Designing a minibinder against a Selenomonadaceae methionine sulfoxide reductase

The target is peptide-methionine (S)-S-oxide reductase from Selenomonadaceae: MHKRICLSGADMYELEEVFKEWRGIISVRTGYINAAPNAAHDDVATGTAGGRMGVEICYDPKKIDISQLLDLHFAVVTPYSIDGQGYVRGSMYRAGIFYESAEDEPQIALYLTFLAGKGRCPATGEHLTLNDPNSSAAARRVLHATMERLTSFQPAADEHQGYLSRHPETETYIDLARLRALVKL

The starting binder: MEELLEKLEEAKKIQNEEEGYEYYEINGAEFLIEASDDSVAVFIGYKKYVFRRLYYVDEEYTKEEQKKQAREDGKELAKELIKIAEKENK

Structure prediction before any mutation:
Amino acid sequence: MHKRICLSGADMYELEEVFKEWRGIISVRTGYINAAPNAAHDDVATGTAGGRMGVEICYDPKKIDISQLLDLHFAVVTPYSIDGQGYVRGSMYRAGIFYESAEDEPQIALYLTFLAGKGRCPATGEHLTLNDPNSSAAARRVLHATMERLTSFQPAADEHQGYLSRHPETETYIDLARLRALVKL
Amino acid sequence: MEELLEKLEEAKKIQNEEEGYEYYEINGAEFLIEASDDSVAVFIGYKKYVFRRLYYVDEEYTKEEQKKQAREDGKELAKELIKIAEKENK
């Protein structure tokens, strides 16, 4: 049976492209996570409705697990910034992991524990998950990524789905080719 | 998750006999270090929970350096996974 997780922390159009076309990921939609009921796009995008902007990921837990999904996410999202992520800024962009079931909590909590104690930015300042055994003191930061129970997901309108695929000229912060070359699931 | 659990079971049967594989058990948790030319992975398992980390091998970090880091992290994270999992199942 398929499972769902919602992730925030970067431009939702770019996150959509990050999560497409990996083994075990069934579908990805852009939208609004834990926002007020019936919130409009502009309400979330201006911080008025609460909640986050991000992606809903439907996945097959037999083929991919939460730690692999988080490897992908935190390769491009800094967990150490309060609300700035590349070109975007605001509380709706705070890094967050939104899960459906309590059974997912131990895996997510361990991942965040790793990021708080062991995770490091690459020495070159890239977005990829820290994997530098010798730079821990210089790269250590306060963890601002959170884990929260998913209470609602409102898919964005169709015009916000597949946006970058339909507008390939759009400047992006995330280097998808580099991501695909470096991340191994 | 099932694929990662299968890796742990396979490694347990091998008992570090194949180059690039190291298997450890600590307090009922297990961790496997799988090394290749371009990366080292640690897989940590306890009951139904698994956790995975990847350490890249490049001109700044050798395979042996990343294996050492993976051993240290695997031990620490396995202990933490036990604590987290036992709290959840109380």

All structures and binding effects described here are computed predictions, not measurements.

1. Q: What does changing binder leucine 81 to phenylalanine do? A: It gives a predicted gain and becomes the running best. The starting design has no reliable placement on the target, whereas Phe81, in the binder's second helix, rests against target Pro106, Gln107 and Leu110. The broad ring probably anchors the binder on this largely nonpolar patch.

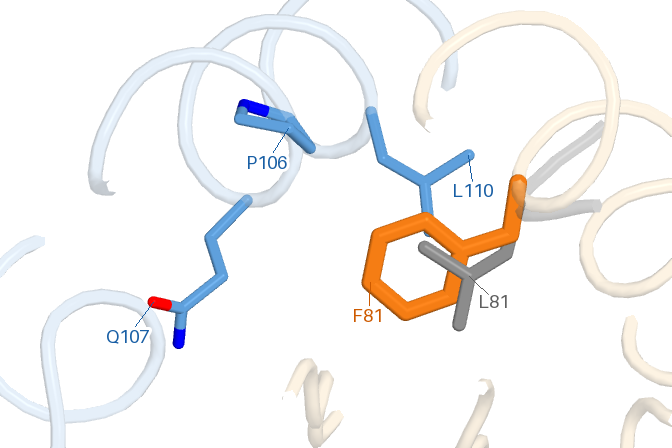
Leucine 81 to phenylalanine beside target Pro106, Gln107 and Leu110, with the old side chain gray, the new one orange and target residues blue. Here and below, any dashes link polar atoms that lie close in one sampled model; only those that persist from model to model count as bonds in the text.

2. Q: What about binder arginine 52 to aspartate with glutamate 88 to glutamine? A: The modelled interaction gets weaker, and both are dropped. Arg52, on the binder's fourth strand, forms a salt bridge with target Asp71 and a hydrogen bond to the Lys184 backbone. The variant docks differently, with Asp52 meeting target Arg120 and His127. Charge reversal plausibly drives this shift, outweighing any relief from removing Glu88's charge near target Glu105.

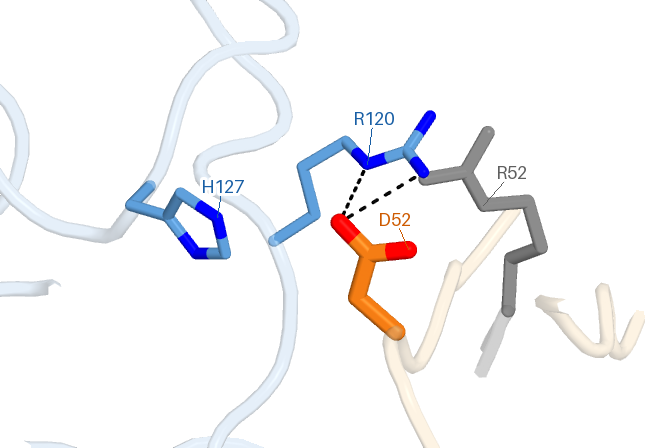
Arginine 52 to aspartate near target Arg120 and His127, with the old binder laid onto the new pose.

3. Q: How do binder phenylalanine 51 to tyrosine and phenylalanine 81 to histidine fare? A: The predicted loss is large, so neither stays. Binder Phe51 lies against target Ser67, Leu110 and Tyr111, sharing Leu110 with binder Phe81. With both rings more polar, no dependable pose remains, perhaps because polar groups are costly to bury here.

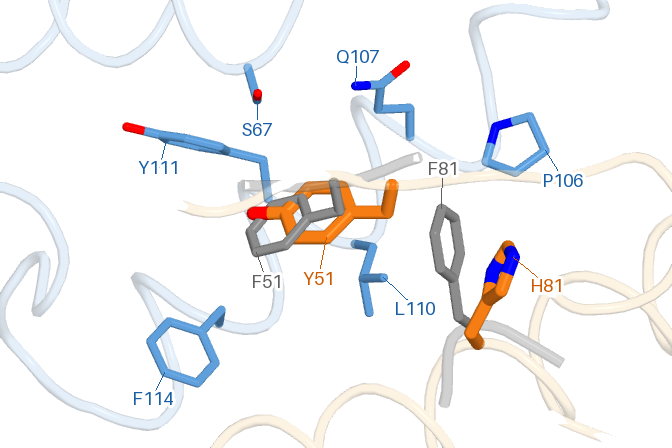
Phenylalanine 51 to tyrosine and phenylalanine 81 to histidine, with target Ser67, Pro106, Gln107, Leu110, Tyr111 and Phe114.

4. Q: What follows from binder glutamate 3 to phenylalanine and leucine 77 to glutamate? A: The predicted effect is strongly negative, and the pair is discarded. The model can no longer place the binder with confidence. Glu3's salt bridge to target Arg23 is removed, and a charge replaces the leucine covering target Leu110 and Phe114. Either could be responsible.

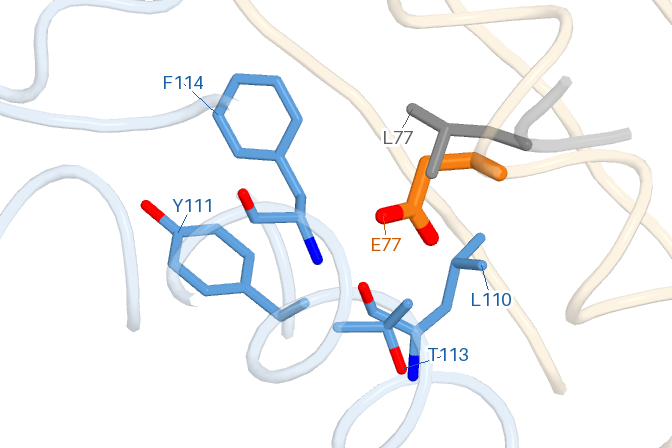
Leucine 77 to glutamate, laid onto the earlier pose, with target Leu110, Tyr111, Thr113 and Phe114.

5. Q: And binder glutamate 3 to aspartate, tyrosine 56 to phenylalanine, glutamine 66 to lysine and glutamate 76 to methionine? A: Together they bring a predicted loss and are not kept. Asp3 preserves the bridge to target Arg23, and Phe56 makes fuller contact, including target Leu130 and Val183. However, Gln66's hydrogen bond to target Asn134 disappears, as does binder Asp38's bridge to target Lys184. These polar losses may outweigh the packing.

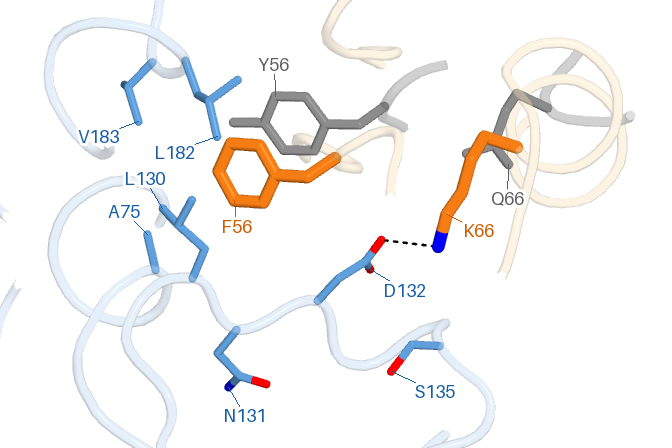
Tyrosine 56 to phenylalanine and glutamine 66 to lysine, with target residues including Leu130, Asn131, Leu182 and Val183.

6. Q: What happens with binder arginine 53 to isoleucine? A: The modelled interaction gets stronger, making this the running best. Arg53's bonds to target Asp71 and Tyr111 go, but Ile53 still meets target Phe114, and binder Leu54 gains backbone hydrogen bonds to target Asp71 and Asn131. A compact, strand-favoring side chain may seat this strand better.

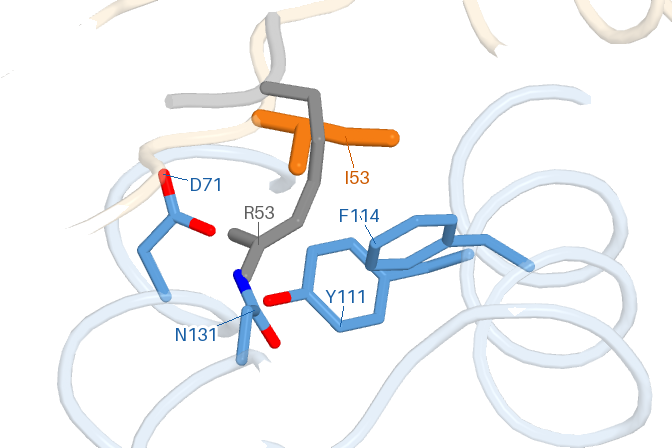
Arginine 53 to isoleucine, with target Asp71, Tyr111, Phe114 and Asn131.

7. Q: What comes of binder glutamate 60 to asparagine and alanine 85 to valine? A: A predicted gain carries both forward. Loop position 60 has no lasting target contact either way. Val85 now grazes target Pro106, and binder Tyr55 picks up target Asn131, but these small changes do not clearly explain the result.

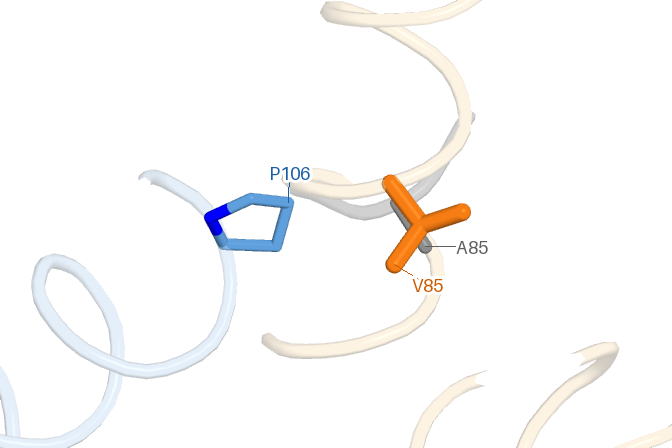
Alanine 85 to valine beside target Pro106.

8. Q: How about binder tyrosine 61 to serine with leucine 77 to isoleucine? A: The modelled interaction gets much weaker, and the running best stands. Ser61 loses the ring's contact with target Asn134. Ile77 still reaches target Leu110 and Phe114, though its branching near the backbone suits a helix less well. The two effects cannot be separated.

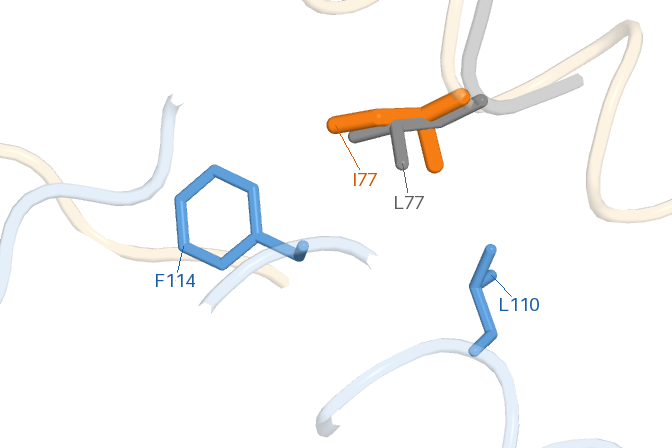
Leucine 77 to isoleucine, with target Leu110 and Phe114.

9. Q: What does binder leucine 77 to alanine do alone? A: It causes a large predicted loss and is dropped. Ala77 only brushes target Leu110 and no longer reaches Phe114. Since alanine suits helices well, the likely cause is lost nonpolar packing.

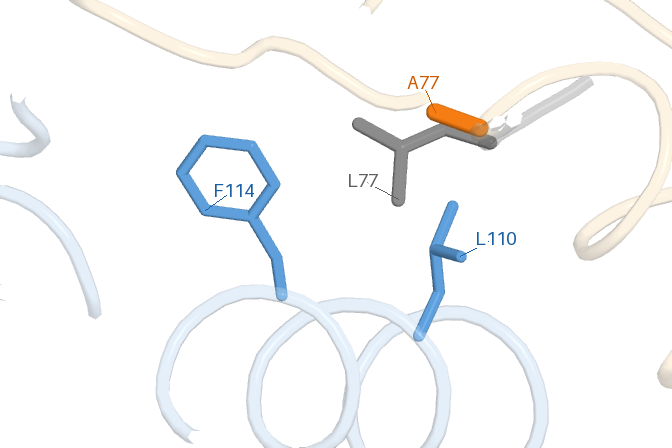
Leucine 77 to alanine, with target Leu110 and Phe114.

10. Q: What is the effect of binder tyrosine 55 to leucine and isoleucine 84 to valine? A: The predicted effect is negative, so both are set aside. Leu55 keeps target Phe114 and Pro133 but loses Asn131 and Asp132, while Val84 falls short of target Leu110. Both smaller side chains appear to cover too little surface.

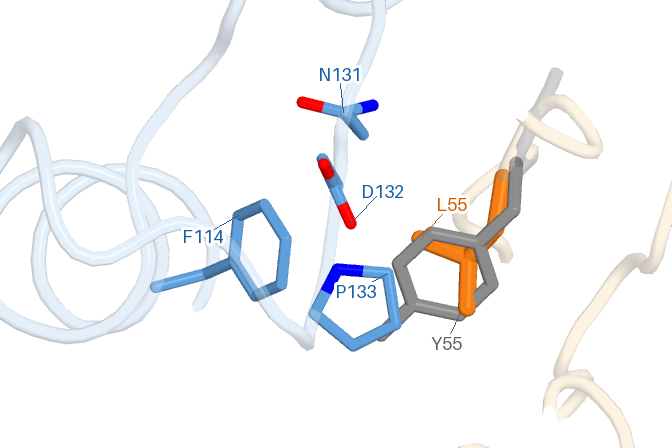
Tyrosine 55 to leucine, with target Phe114, Asn131, Asp132 and Pro133.

11. Q: And binder isoleucine 84 to leucine with glutamate 88 to alanine? A: The predicted effect is positive, and both join the running best. The partners are unchanged: target Pro106, Ala109 and Leu110 for position 84, and Pro106 for 88. Contacts therefore offer no explanation, although both new residues favor helices.

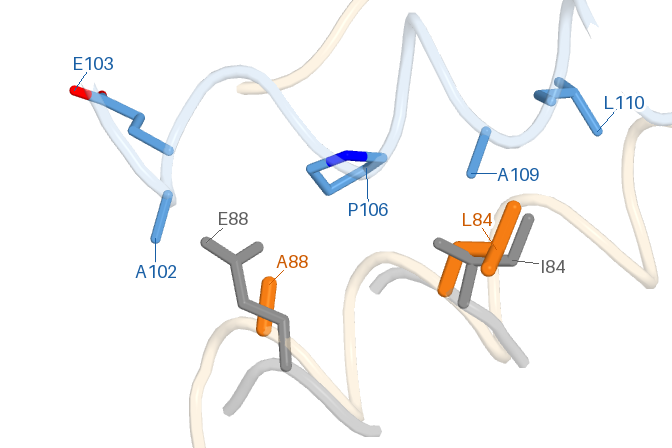
Isoleucine 84 to leucine and glutamate 88 to alanine, with target Ala102, Glu103, Pro106, Ala109 and Leu110.

12. Q: What do binder glutamate 2 to tryptophan and aspartate 58 to histidine do? A: Predicted binding is about the same, and neither is adopted. Trp2 lies against target Lys62 as glutamate does. His58 removes a negative charge near target Asp132 but finds no steady partner.

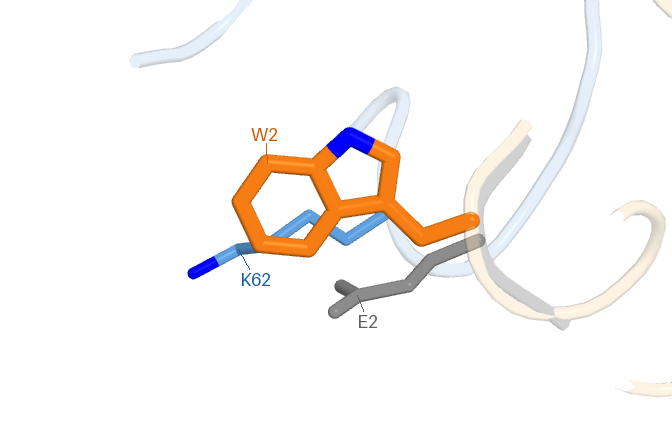
Glutamate 2 to tryptophan beside target Lys62.

13. Q: How do binder leucine 54 to arginine, tyrosine 56 to phenylalanine, glutamate 76 to aspartate and leucine 77 to isoleucine fare? A: The predicted loss is large, and all are discarded. Arg54 adds a hydrogen bond to the backbone of target Lys184. But position 56 loses its backbone pairing with target Asn131, position 76 its bridge to target Lys118, and position 77 its contact with target Phe114. Ile77 also features in round 8's loss, which makes it a suspect without isolating it.

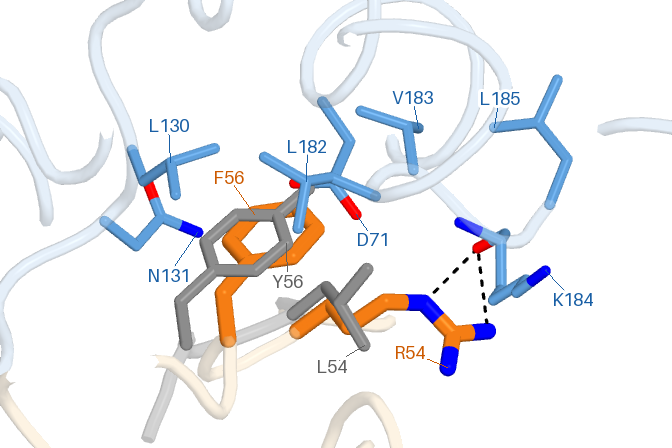
Tyrosine 56 to phenylalanine and leucine 54 to arginine, with target residues including Asp71, Leu130, Asn131 and Lys184.

14. Q: What about binder glutamate 65 to serine and glutamate 76 to glutamine? A: The modelled interaction hardly changes, so the running best stays. Position 65 skims target Asn134 either way. The bridge from 76 to target Lys118 goes, while binder Tyr61 gains a hydrogen bond to target Asp132, suggesting the bridge is dispensable or compensated.

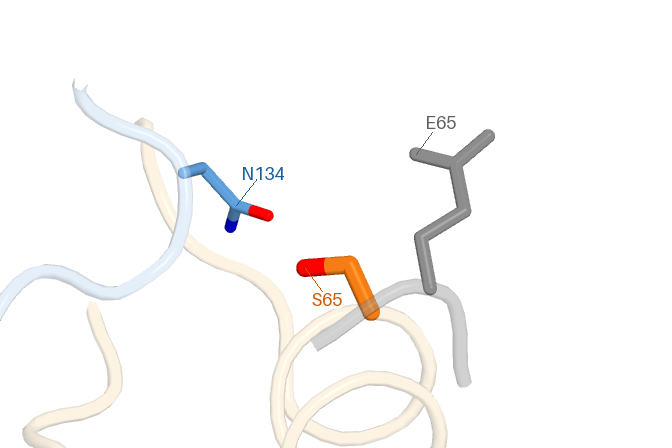
Glutamate 65 to serine near target Asn134.

15. Q: What follows from binder leucine 4 to threonine, glutamine 15 to glycine, serine 39 to threonine and glutamate 72 to lysine? A: The set earns a predicted gain and becomes the running best. Thr39 reaches target Lys184, and binder Ile53 and Tyr61 gain contacts with target Asn131 and Asp132, respectively. Yet Thr4 largely gives up target Asp65 and Gln68, Gly15 has no steady partner, and Lys72 sits near the like charge of target Lys118. No single mutation can take the credit.

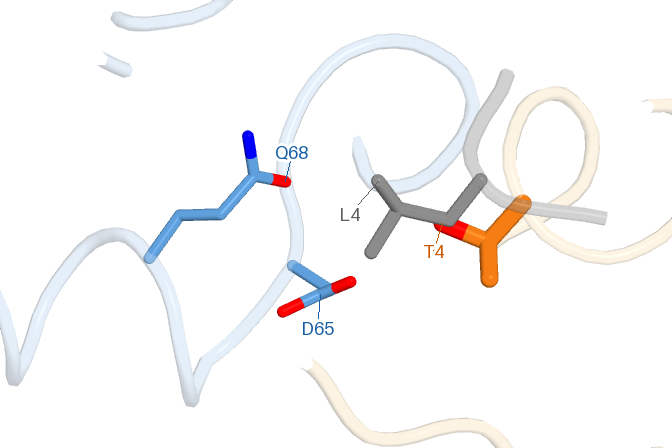
Leucine 4 to threonine, with target Asp65 and Gln68.

16. Q: And binder leucine 54 to methionine, glutamate 80 to alanine, phenylalanine 81 to aspartate and alanine 88 to isoleucine? A: The modelled interaction gets far weaker, and none is kept. Met54 loses the backbone bond to target Asn131, and Ala80 scarcely reaches target Leu110. Asp81 gives up target Pro106 and Gln107, while Ile88 stays on Pro106. Given round 1, replacing the ring with a charge probably contributes.

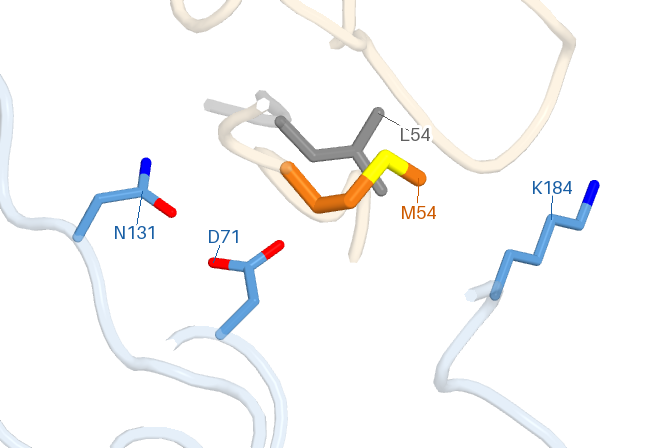
Leucine 54 to methionine, with target Asp71, Asn131 and Lys184.

17. Q: What happens with binder aspartate 38 to histidine, isoleucine 44 to tyrosine, arginine 52 to asparagine and glutamine 66 to threonine? A: The predicted effect is strongly negative, leaving the running best unchanged. Asn52 hydrogen-bonds to target Asp65 and Ser67 but loses Asp71 and Lys184. Thr66 drops the bond to target Asn134, and His38 and Tyr44 find no steady partners. Binder positions 39, 54 and 56 also lose contacts with target Lys184, suggesting that this side of the interface loosens.

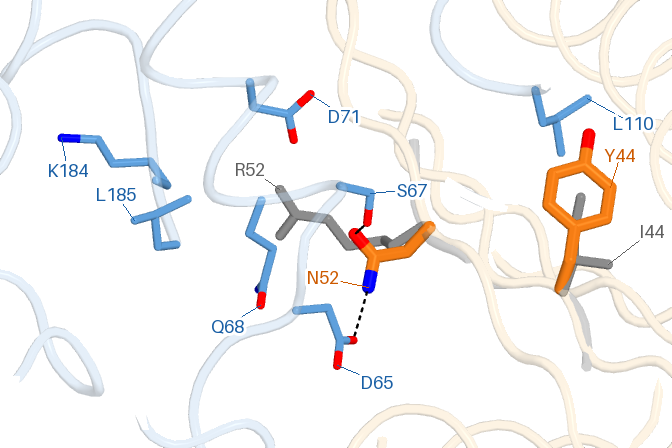
Arginine 52 to asparagine and isoleucine 44 to tyrosine, with target residues including Asp65, Ser67, Asp71, Leu110 and Lys184.

The overall best comes from round 15 and combines the mutations of rounds 1, 6, 7, 11 and 15. It has a confidently modelled interface and a large predicted gain over the start: MEETLEKLEEAKKIGNEEEGYEYYEINGAEFLIEASDDTVAVFIGYKKYVFRILYYVDENYTKEEQKKQARKDGKELAKEFIKLVEKANK

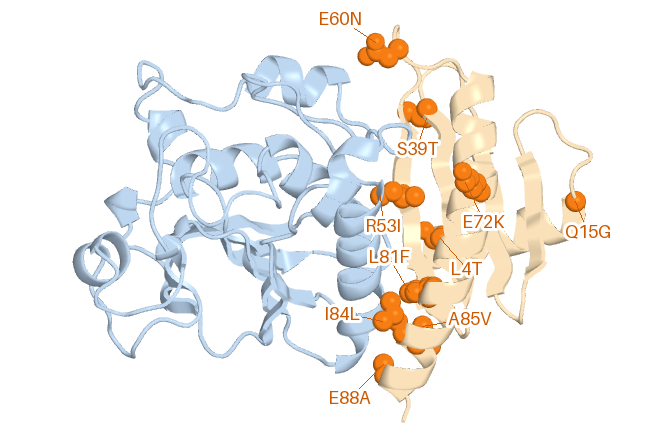
The final complex, with the target pale blue, the binder pale orange and side chains that differ from the start as orange spheres.

The predictions favor nonpolar cover for the target helix bearing Pro106, Leu110 and Phe114. On the binder, single mutations support phenylalanine at 81, leucine at 77 and isoleucine at 53. Combined mutations suggest keeping phenylalanine at 51, leucine at 84 and tyrosine at 55.

Around this core, the models favor polar links: binder Arg52 to target Asp71 and Lys184, the binder's Leu54 backbone to target Asn131, and binder Tyr61 and Gln66 to target Asp132 and Asn134, respectively. They argue against shrinking binder position 77 and, less directly, against isoleucine there, polar or charged residues at 77 and 81, and replacing Arg52. Binder positions 2, 58, 65 and 76 appear more tolerant.